# Shaping a minibinder against lumazine synthase

A tyrosine stands out from a helix of our target, 6,7-dimethyl-8-ribityllumazine synthase, an enzyme of riboflavin biosynthesis, here from the Terrabacteria group. A phenylalanine sits on a neighbouring helix, and a strand offers its edge nearby. Every structure we discuss, and every gain, loss or tie, comes from computation rather than measurement.

The target sequence: MSGDGSPEIEVDGSGLRVAVVAARWHAETMDGLLAGARRALEASGVTEVTEVRVPGAFELPVAAARLARAGHDAVVALGVVIRGGTPHFDYVCDAATQGLTQVAVTTGVPIGFGVLTVDNEAQALHRAGLRGSREDKGAEAVLAALETVVALRGVAPLPQG

The starting minibinder, 92 residues long: MAARYGEMDISDFTREEIREMLRFHYYAAFRFYARRHGGDLEGLTLERLLSEEDMEYFRERLEYFSRLLGEEEVRELFDEYLREFIEELRRR

Here is the predicted structure of the unmutated complex.
């Protein structure tokens, strides 16, 4: 069957304006996430990209909201939260995750969720698309956002009565 | 690929954006408190929330917001955001 033997579907991002907002903390992991995101954007044909760096994962929702309201077709949020020796890890993860979800719902702009919430740095590095990594979460976040944009545009306008 | 780059520090956010950061932070603390106390937020005060065990990070972040917005505004926003949060729970 022709479709069954096809390579994995590429996402066509041509003509889209995409923002990437990335935290600064955990530099090696963040470099990996950003590199993966850039590869996925290039592979998808996105030519208009705005990248913004913010201090940490806590700042991602507000920056994403500004970017979404600025007219980008999608916003990709990248960050790393590593469980420390204190119990407040859950506060940071919750604030970032719920904040980004609220931005997506209130603006209608797809948000690519590339915020790693992990127990240690080794887990983060293995998800960051670095040499030897098992996963490329930066690239995955971009692809998920772009797929959502394309899928929503593919939904036919409702019949007018 | 044409790319635009920017770096944002706290001074690059508007006062309204900083209040929204605080809102997300308070909401996270309310959810954490509610889970520990069977969903009950009745009569919760900022003093009570700050006294909760394992809240050192929240206290440190709140001091940070107090330097940005002032202590009075941070305390007033607690009341406002708690009312909002409770109203949202009642709808679901």
């Amino acid at each position: 069957m022709s479709g069954d033997g096809s390579p994995e579907i590429e996402v066509d991002g041509s003509g889209l304006r995409v923002a990437v907002v990335a935290a600064r903390w955990h530099a090696e992991t963040m470099d990996g996430l950003l590199a993966g995101a850039r590869r996925a954007l290039e592979a998808s044909g996105v030519t208009e990209v705005t990248e913004v760096r913010v201090p940490g994962a806590f700042e991602l929702p507000v920056a994403a909201a500004r970017l979404a309201r600025a007219g980008h077709d999608a916003v990709v949020a990248l960050g790393v939260v590593i469980r420390g020796g204190t119990p407040h890890f859950d506060y940071v993860c919750d604030a970032a995750t719920q904040g980004l979800t609220q931005v997506a719902v209130t603006t209608g702009v797809p948000i690519g969720f590339g915020v790693l919430t992990v127990d240690n740095e080794a887990q983060a590095l293995h998800r960051a698309g670095l040499r030897g990594s098992r996963e490329d979460k930066g690239a995955e976040a971009v692809l998920a956002a772009l797929e959502t944009v394309v899928a929503l545009r593919g939904v036919a306008p409702l019949p007018q009565g | 690929m044409a790319a635009r780059y920017g770096e944002m520090d706290i001074s690059d956010f508007t006062r309204e954006e900083i209040r929204e950061m605080l809102r997300f932070h308070y909401y996270a603390a309310f959810r954490f408190y509610a889970r520990r106390h069977g969903g009950d937020l009745e009569g919760l005060t900022l003093e009570r929330l700050l006294s909760e065990e394992d809240m050192e990070y929240f206290r440190e972040r709140l001091e940070y917001f107090s330097r940005l917005l002032g202590e009075e505004e941070v305390r007033e926003l607690f009341d406002e955001y708690l009312r909002e949060f409770i109203e949202e729970l009642r709808r679901r």

The binder's first strand pairs with the target between Thr47 and Arg53. Its first and third helices meet the target around Phe58, Val62 and Tyr91. Substitutions always refer to the binder, and we compare each mutant with the template, the best design so far.

## R4N and F24Y

How would you classify the predicted effect of R4N with F24Y: enhancing, neutral or detrimental? Neutral, so the template stays.

The binder's Asn4 keeps the strand's backbone hydrogen bonds to target Val49 and Glu51, which need no particular side chain. In the first helix, Tyr24 still meets target Pro61 and Gly99. Both it and binder Glu20 lose touch with target Val62, at no evident net cost.

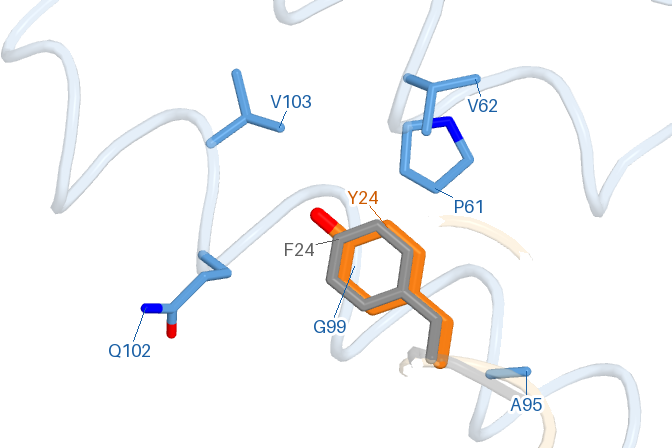
F24Y near target Pro61, Val62 and Gly99, with the old side chain gray, the new one orange and target residues blue. Only one of the repeated predictions is pictured each time, with dashes for its possible hydrogen bonds; only those that persist from model to model count as bonds in the text.

## M8L, R23L and F24S

Does the M8L, R23L, F24S mutant show enhanced predicted affinity? No, it is greatly diminished, and no reliable bound arrangement emerges.

In the template, loop residue Met8 lies against target Val52 and Val54, Arg23 hydrogen-bonds to target Gln102, and Phe24 covers target Pro61 and Val62. A small polar serine could leave that last patch bare, but we cannot separate the three substitutions.

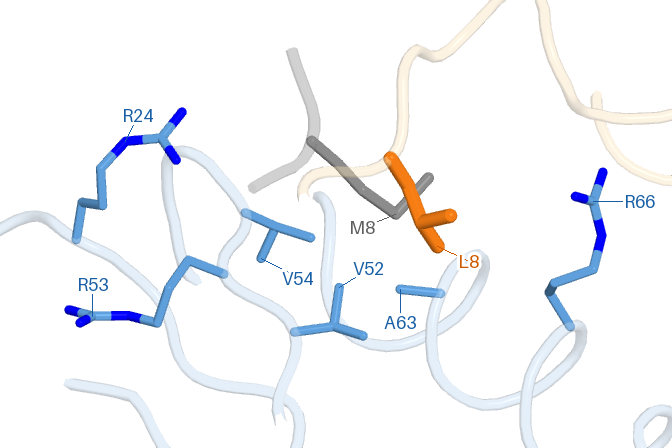
M8L beside target Val52, Arg53 and Val54.

## H25A and M55F

Would we regret ordering H25A with M55F? No, predicted binding improves, and this becomes the template.

In the binder's first helix, Ala25 touches target Phe58 as histidine did, and its backbone gains a hydrogen bond to target Tyr91. The smaller side chain may let the tyrosine approach. Loop residue Phe55 gives up methionine's contact with that same tyrosine. The credit belongs to the pair.

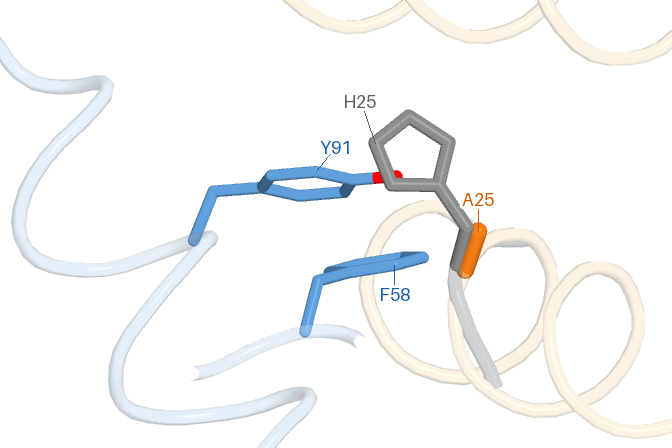
H25A beside target Phe58 and Tyr91.

## R4F and E17Q

Should the binder hold better or worse after R4F and E17Q? Far worse, the model suggests, and it cannot place the binder with confidence.

The template's Glu17, in the first helix, forms a salt bridge with target Arg66, which neutral glutamine cannot reproduce. Phenylalanine also replaces the strand's charged Arg4, next to target Thr50, with a hydrophobic ring. Either could be responsible.

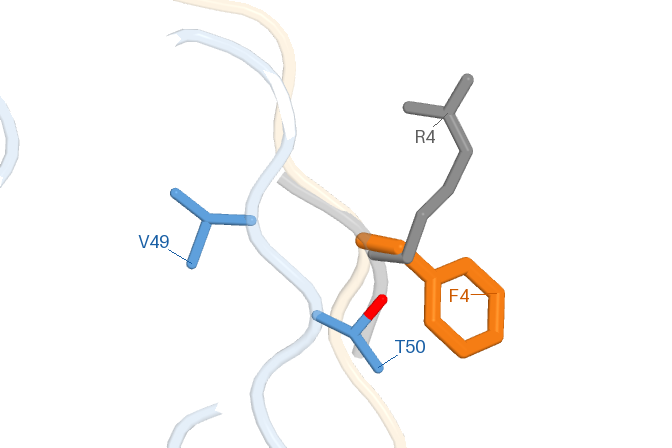
R4F near target Val49 and Thr50.

## D9W and D12A

Is the pair D9W and D12A predicted to be enhancing, neutral or detrimental? Strongly detrimental.

Both sit in the loop after the binder's strand. Trp9 finds no lasting contact to replace aspartate's salt bridge with target Arg24, while Ala12 retains the backbone hydrogen bond to target Arg66. Binder Met8 also lets go of target Arg24 and Val54, hinting that the loop as a whole is disturbed.

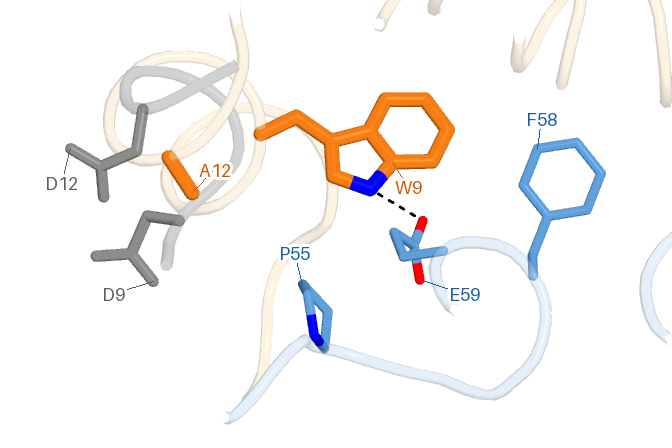
D9W and D12A, with the old binder laid onto the new pose, and target Pro55, Phe58 and Glu59.

## G6D and F58V

Do G6D and F58V raise the computed affinity? No, it is comparable, and we keep the template.

The binder's Asp6 preserves the strand's backbone bonds to target Glu51 and Arg53, so the pairing does not require glycine. In its third helix, Val58 still reaches target Tyr91, as the larger phenylalanine did.

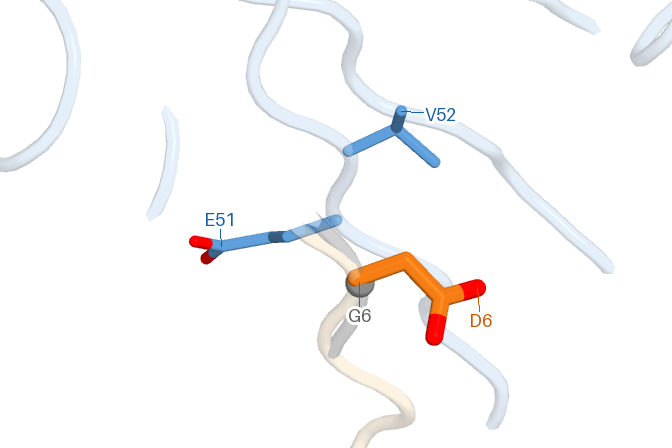
G6D beside target Glu51 and Val52.

## E7L and E56A

Would an order for E7L with E56A disappoint us? Probably, since predicted binding gets worse.

On the strand, Leu7 still leans on target Arg53 but has no charge for glutamate's salt bridge to target Arg24, a plausible cost. Position 56, in the third helix, has no lasting target contact either way. Binder Tyr57 loses target Val92, while binder Phe32 picks up target Asp94.

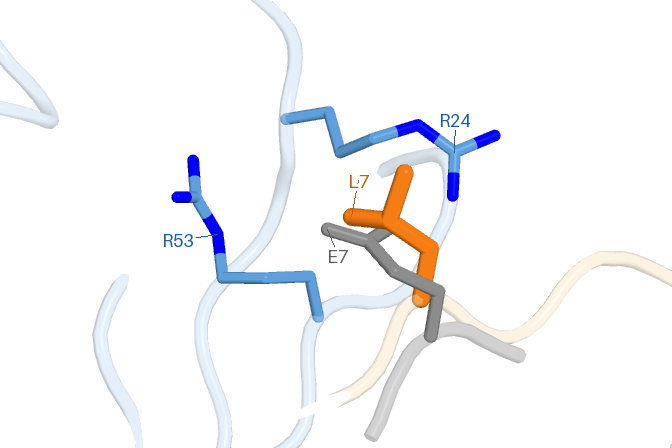
E7L near target Arg24 and Arg53.

## R4S and E20W

Which way does predicted binding move after R4S and E20W? It weakens.

Ser4 keeps arginine's strand contacts. In the first helix, Glu20 only grazes target Val62, whereas Trp20 rests against target Gln102. Meanwhile binder Phe24 loses target Pro61, so the bulky indole may gain its contact at a neighbour's expense.

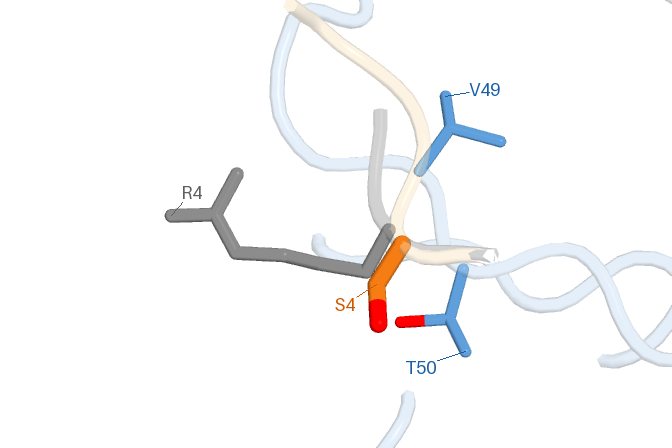
R4S beside target Val49 and Thr50.

## E7D and Y57I

Where would you place E7D with Y57I: enhancing, neutral or detrimental? Detrimental, by the prediction.

Asp7 keeps the charge but is shorter, and it only brushes target Arg24 and Arg53. In the third helix, Ile57 meets target His88 and Tyr91 but misses Val92, which tyrosine reaches. The binder's tip also leaves target Thr47. Lost reach could matter at either substituted position.

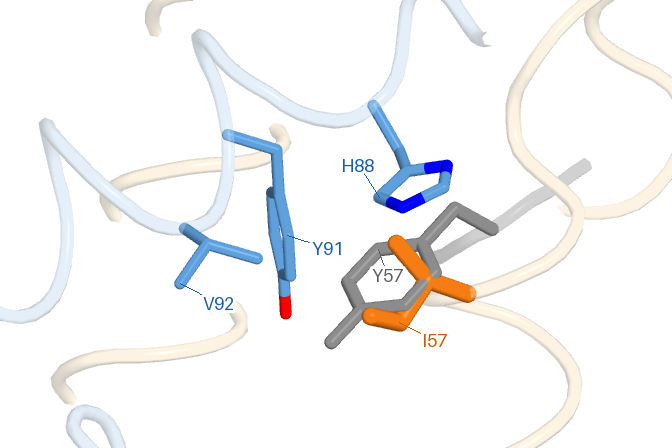
Y57I beside target His88, Tyr91 and Val92.

## R4H, F24Y and R31Q

Does the R4H, F24Y, R31Q mutant surpass the template in predicted affinity? No, it falls below.

His4 preserves the strand contacts, and Tyr24 keeps target Pro61 and Gly99 but drops Gln102. In the first helix, Gln31 hydrogen-bonds to target Gln98 but forfeits arginine's salt bridge to target Asp94, which binder Ala28 also stops touching. Since F24Y appears in an earlier neutral mutant, the lost charge is a reasonable suspect.

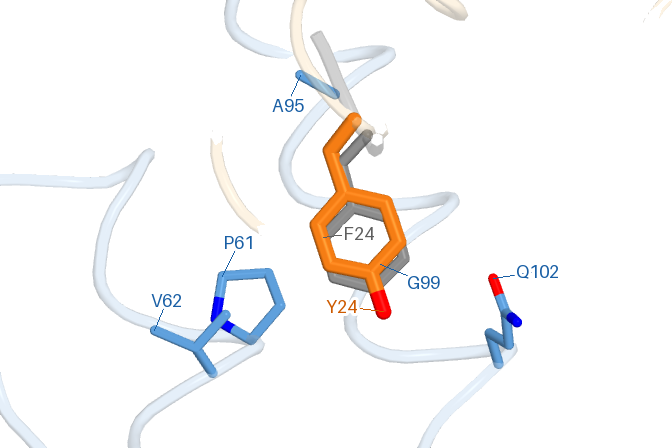
F24Y near target Pro61, Gly99 and Gln102.

## R4K, G6D and E88F

Would we be sorry to have ordered R4K, G6D and E88F together? Probably, as modelled binding declines.

Lys4 and Asp6 keep their backbone bonds, but Lys4 loses target Thr50. Binder Met1 leaves target Val49, and Ala2 unpairs from target Thr47 and Val49. Position 88, in the fourth helix, has no lasting target contact before or after. The strand's end seems to fray, though we cannot say which substitution causes it.

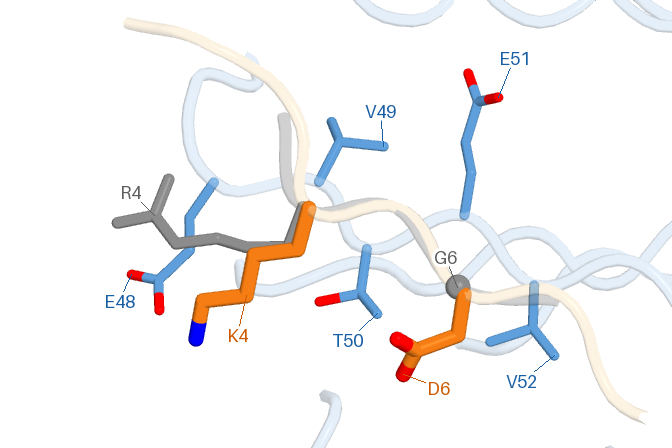
R4K and G6D along the target strand from Glu48 to Val52.

## R4E and R61H

Is binding expected to be better or worse after R4E and R61H? Better, and this mutant becomes the template.

In the third helix, His61 keeps arginine's contact with target Phe58 and now both touches and hydrogen-bonds to target Tyr91. A compact polar ring plausibly suits this aromatic surface. Glu4 holds only the backbone bond to target Glu51 here, so the contacts point toward histidine without isolating its effect.

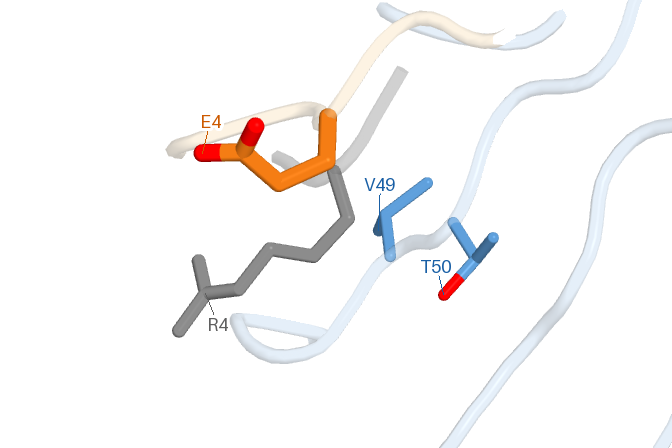
R4E near target Val49 and Thr50.

## M8L, D9R and F24I

How do M8L, D9R and F24I together affect computed affinity: enhancing, neutral or detrimental? Enhancing, and all three carry forward.

Ile24 meets target Phe58, Pro61 and Ala95, where phenylalanine meets Pro61, Gly99 and Gln102. The branched side chain may fit this hydrophobic patch better. Leu8 keeps target Val52, Arg53 and Val54, and binder Ile10 gains target Glu59.

There are losses too: binder Glu7 leaves target Arg53, Ala28 leaves target Asp94, and positions 8 and 9 release target Arg24. Notice that neither Leu8 nor losing the Asp9 salt bridge is ruinous in itself, although each features in an earlier steep decline.

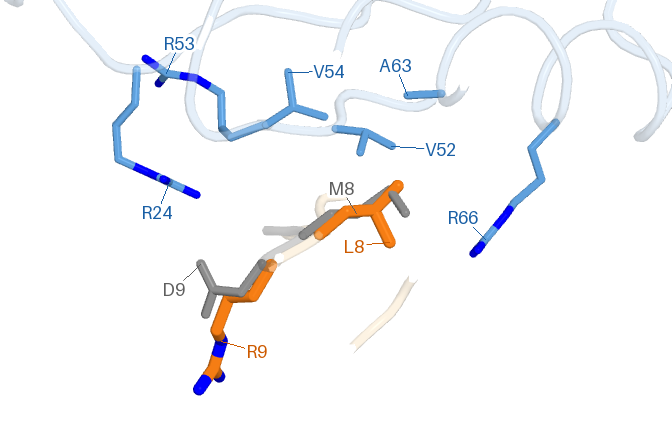
M8L and D9R near target Arg24, Val52, Arg53 and Val54.

## Y26S and Y57I

Is predicted affinity enhanced by Y26S with Y57I? No, it is diminished.

Ile57 again misses target Val92. Position 26 has no lasting target contact as either residue, yet its neighbours in the first helix suffer: Ile24 loses target Phe58, and Phe32 loses target Asp90. Tyr26 may help support that helix.

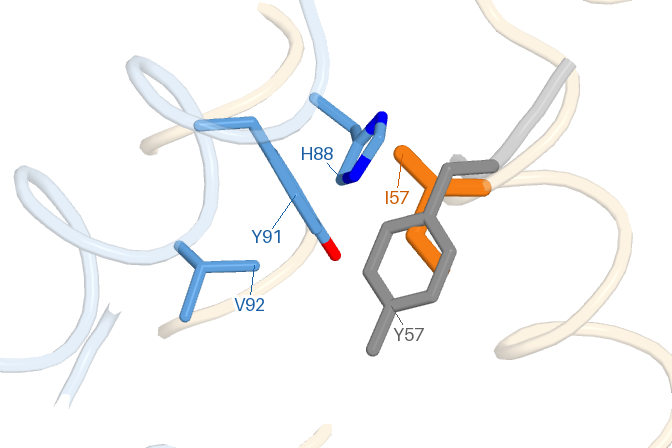
Y57I against target His88, Tyr91 and Val92.

## E7D, Y26S and Y57I

Would we regret ordering E7D, Y26S and Y57I together? Probably, for predicted binding is weaker than the template's.

Asp7 loses the salt bridge to target Arg24, and binder Met1 leaves target Thr47 and Val49. Ser26 again makes no lasting contact, Ile24 loses target Phe58, and Ile57 falls short of target Val92. Every mutant carrying Y57I declines, although none tests it alone.

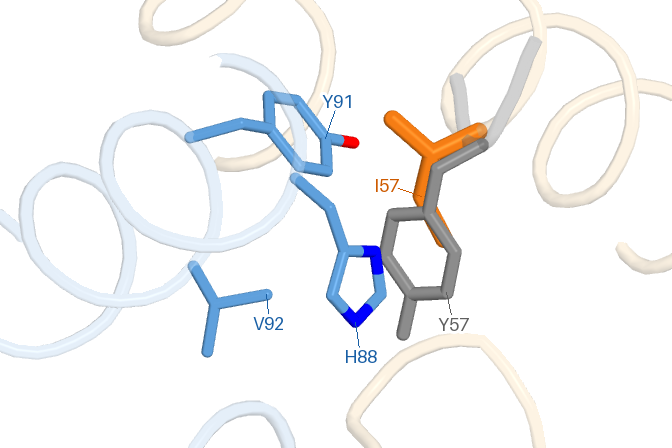
Y57I near target His88, Tyr91 and Val92.

## I24A and F58E

Will the modelled binder hold better or worse with I24A and F58E? Far worse.

Ala24 hardly reaches target Phe58 and abandons Pro61 and Ala95, while binder Glu20 loses target Val62. Binder Glu58 keeps contact with target Tyr91 and adds a hydrogen bond to His88, but brings charge to an aromatic surface. A hollowed hydrophobic patch and a partly buried carboxylate could both be costly.

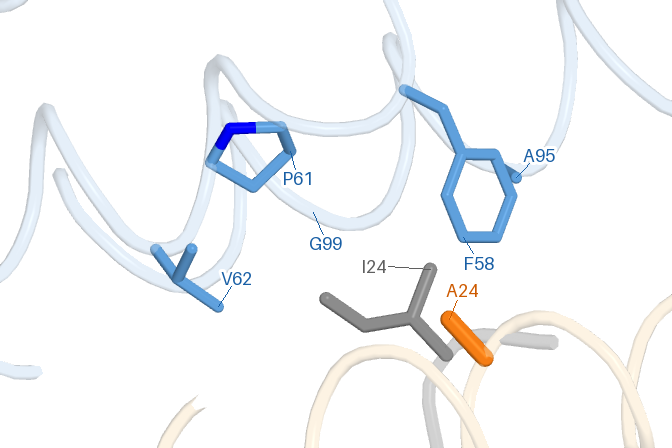
I24A near target Phe58, Pro61 and Ala95.

## I10E and F58I

What is your prediction for I10E with F58I: enhancing, neutral or detrimental? The calculation says detrimental.

The binder's Ile10 rests on target Pro55 and Glu59. Glu10 holds neither, perhaps repelled by the like charge, and binder Phe13 loses target Ala63. Binder Ile58 still touches target Tyr91, as valine does in an earlier neutral mutant, so suspicion falls more on the loop.

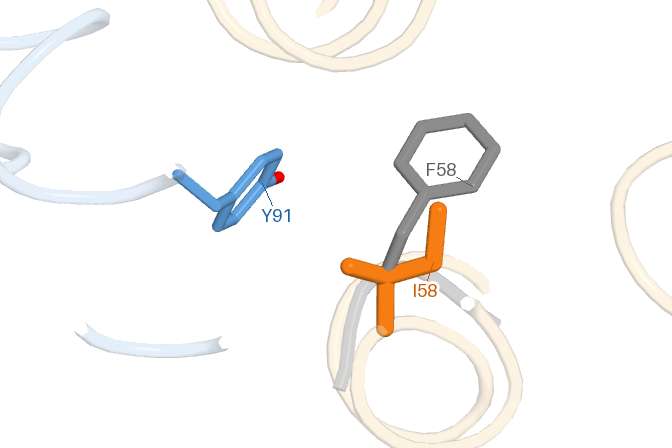
F58I beside target Tyr91.

## A25Y and D54W

Does the A25Y, D54W mutant show higher computed affinity? No, it is much lower.

Tyr25 touches target Phe58 and Tyr91, with a backbone bond to the latter, and binder Ile24 gains target Gly99. But binder Tyr57 loses target Tyr91, and His61 loses both target Phe58 and its hydrogen bond to Tyr91. The added ring appears to crowd out the third helix. Loop residue Trp54 meets target Pro87 as aspartate did, and may share the blame.

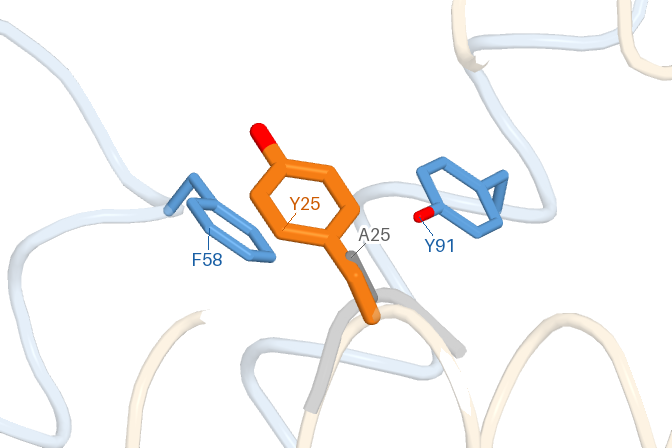
A25Y beside target Phe58 and Tyr91.

## What this target asks of a binder

The best design carries R4E, M8L, D9R, F24I, H25A, M55F and R61H. Its modelled interface is confident, and it is predicted to bind far better than the starting design.

Its sequence: MAAEYGELRISDFTREEIREMLRIAYYAAFRFYARRHGGDLEGLTLERLLSEEDFEYFREHLEYFSRLLGEEEVRELFDEYLREFIEELRRR

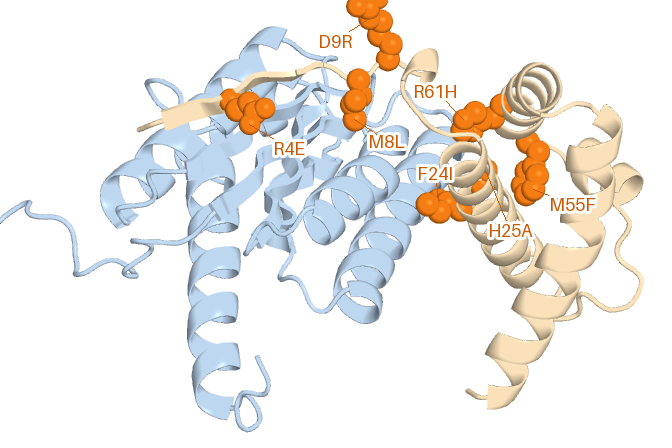
The final complex, with the target pale blue, the binder pale orange and side chains that differ from the start as orange spheres.

Around target Phe58 and Tyr91, the predictions favor a close fit from the binder: a branched hydrophobic residue at 24, a small one at 25, a long aromatic at 57, a nonpolar residue at 58 and a hydrogen-bonding histidine at 61.

Along the target's strand, they favor intact backbone pairing through binder positions 2, 4, 6 and 8, with some freedom of side chain at 4 and 6. Hydrophobic residues at 8 and 10 cover target Val52, Val54 and Pro55. At the margins, they favor keeping the salt bridges from binder Glu7, Glu17 and Arg31 to target Arg24, Arg66 and Asp94, respectively.

These preferences are inferred from substitutions made in groups. With that caution, the predictions argue against shrinking positions 24 or 57, crowding 25, charging 10 or 58, and placing tryptophan at 9, 20 or 54.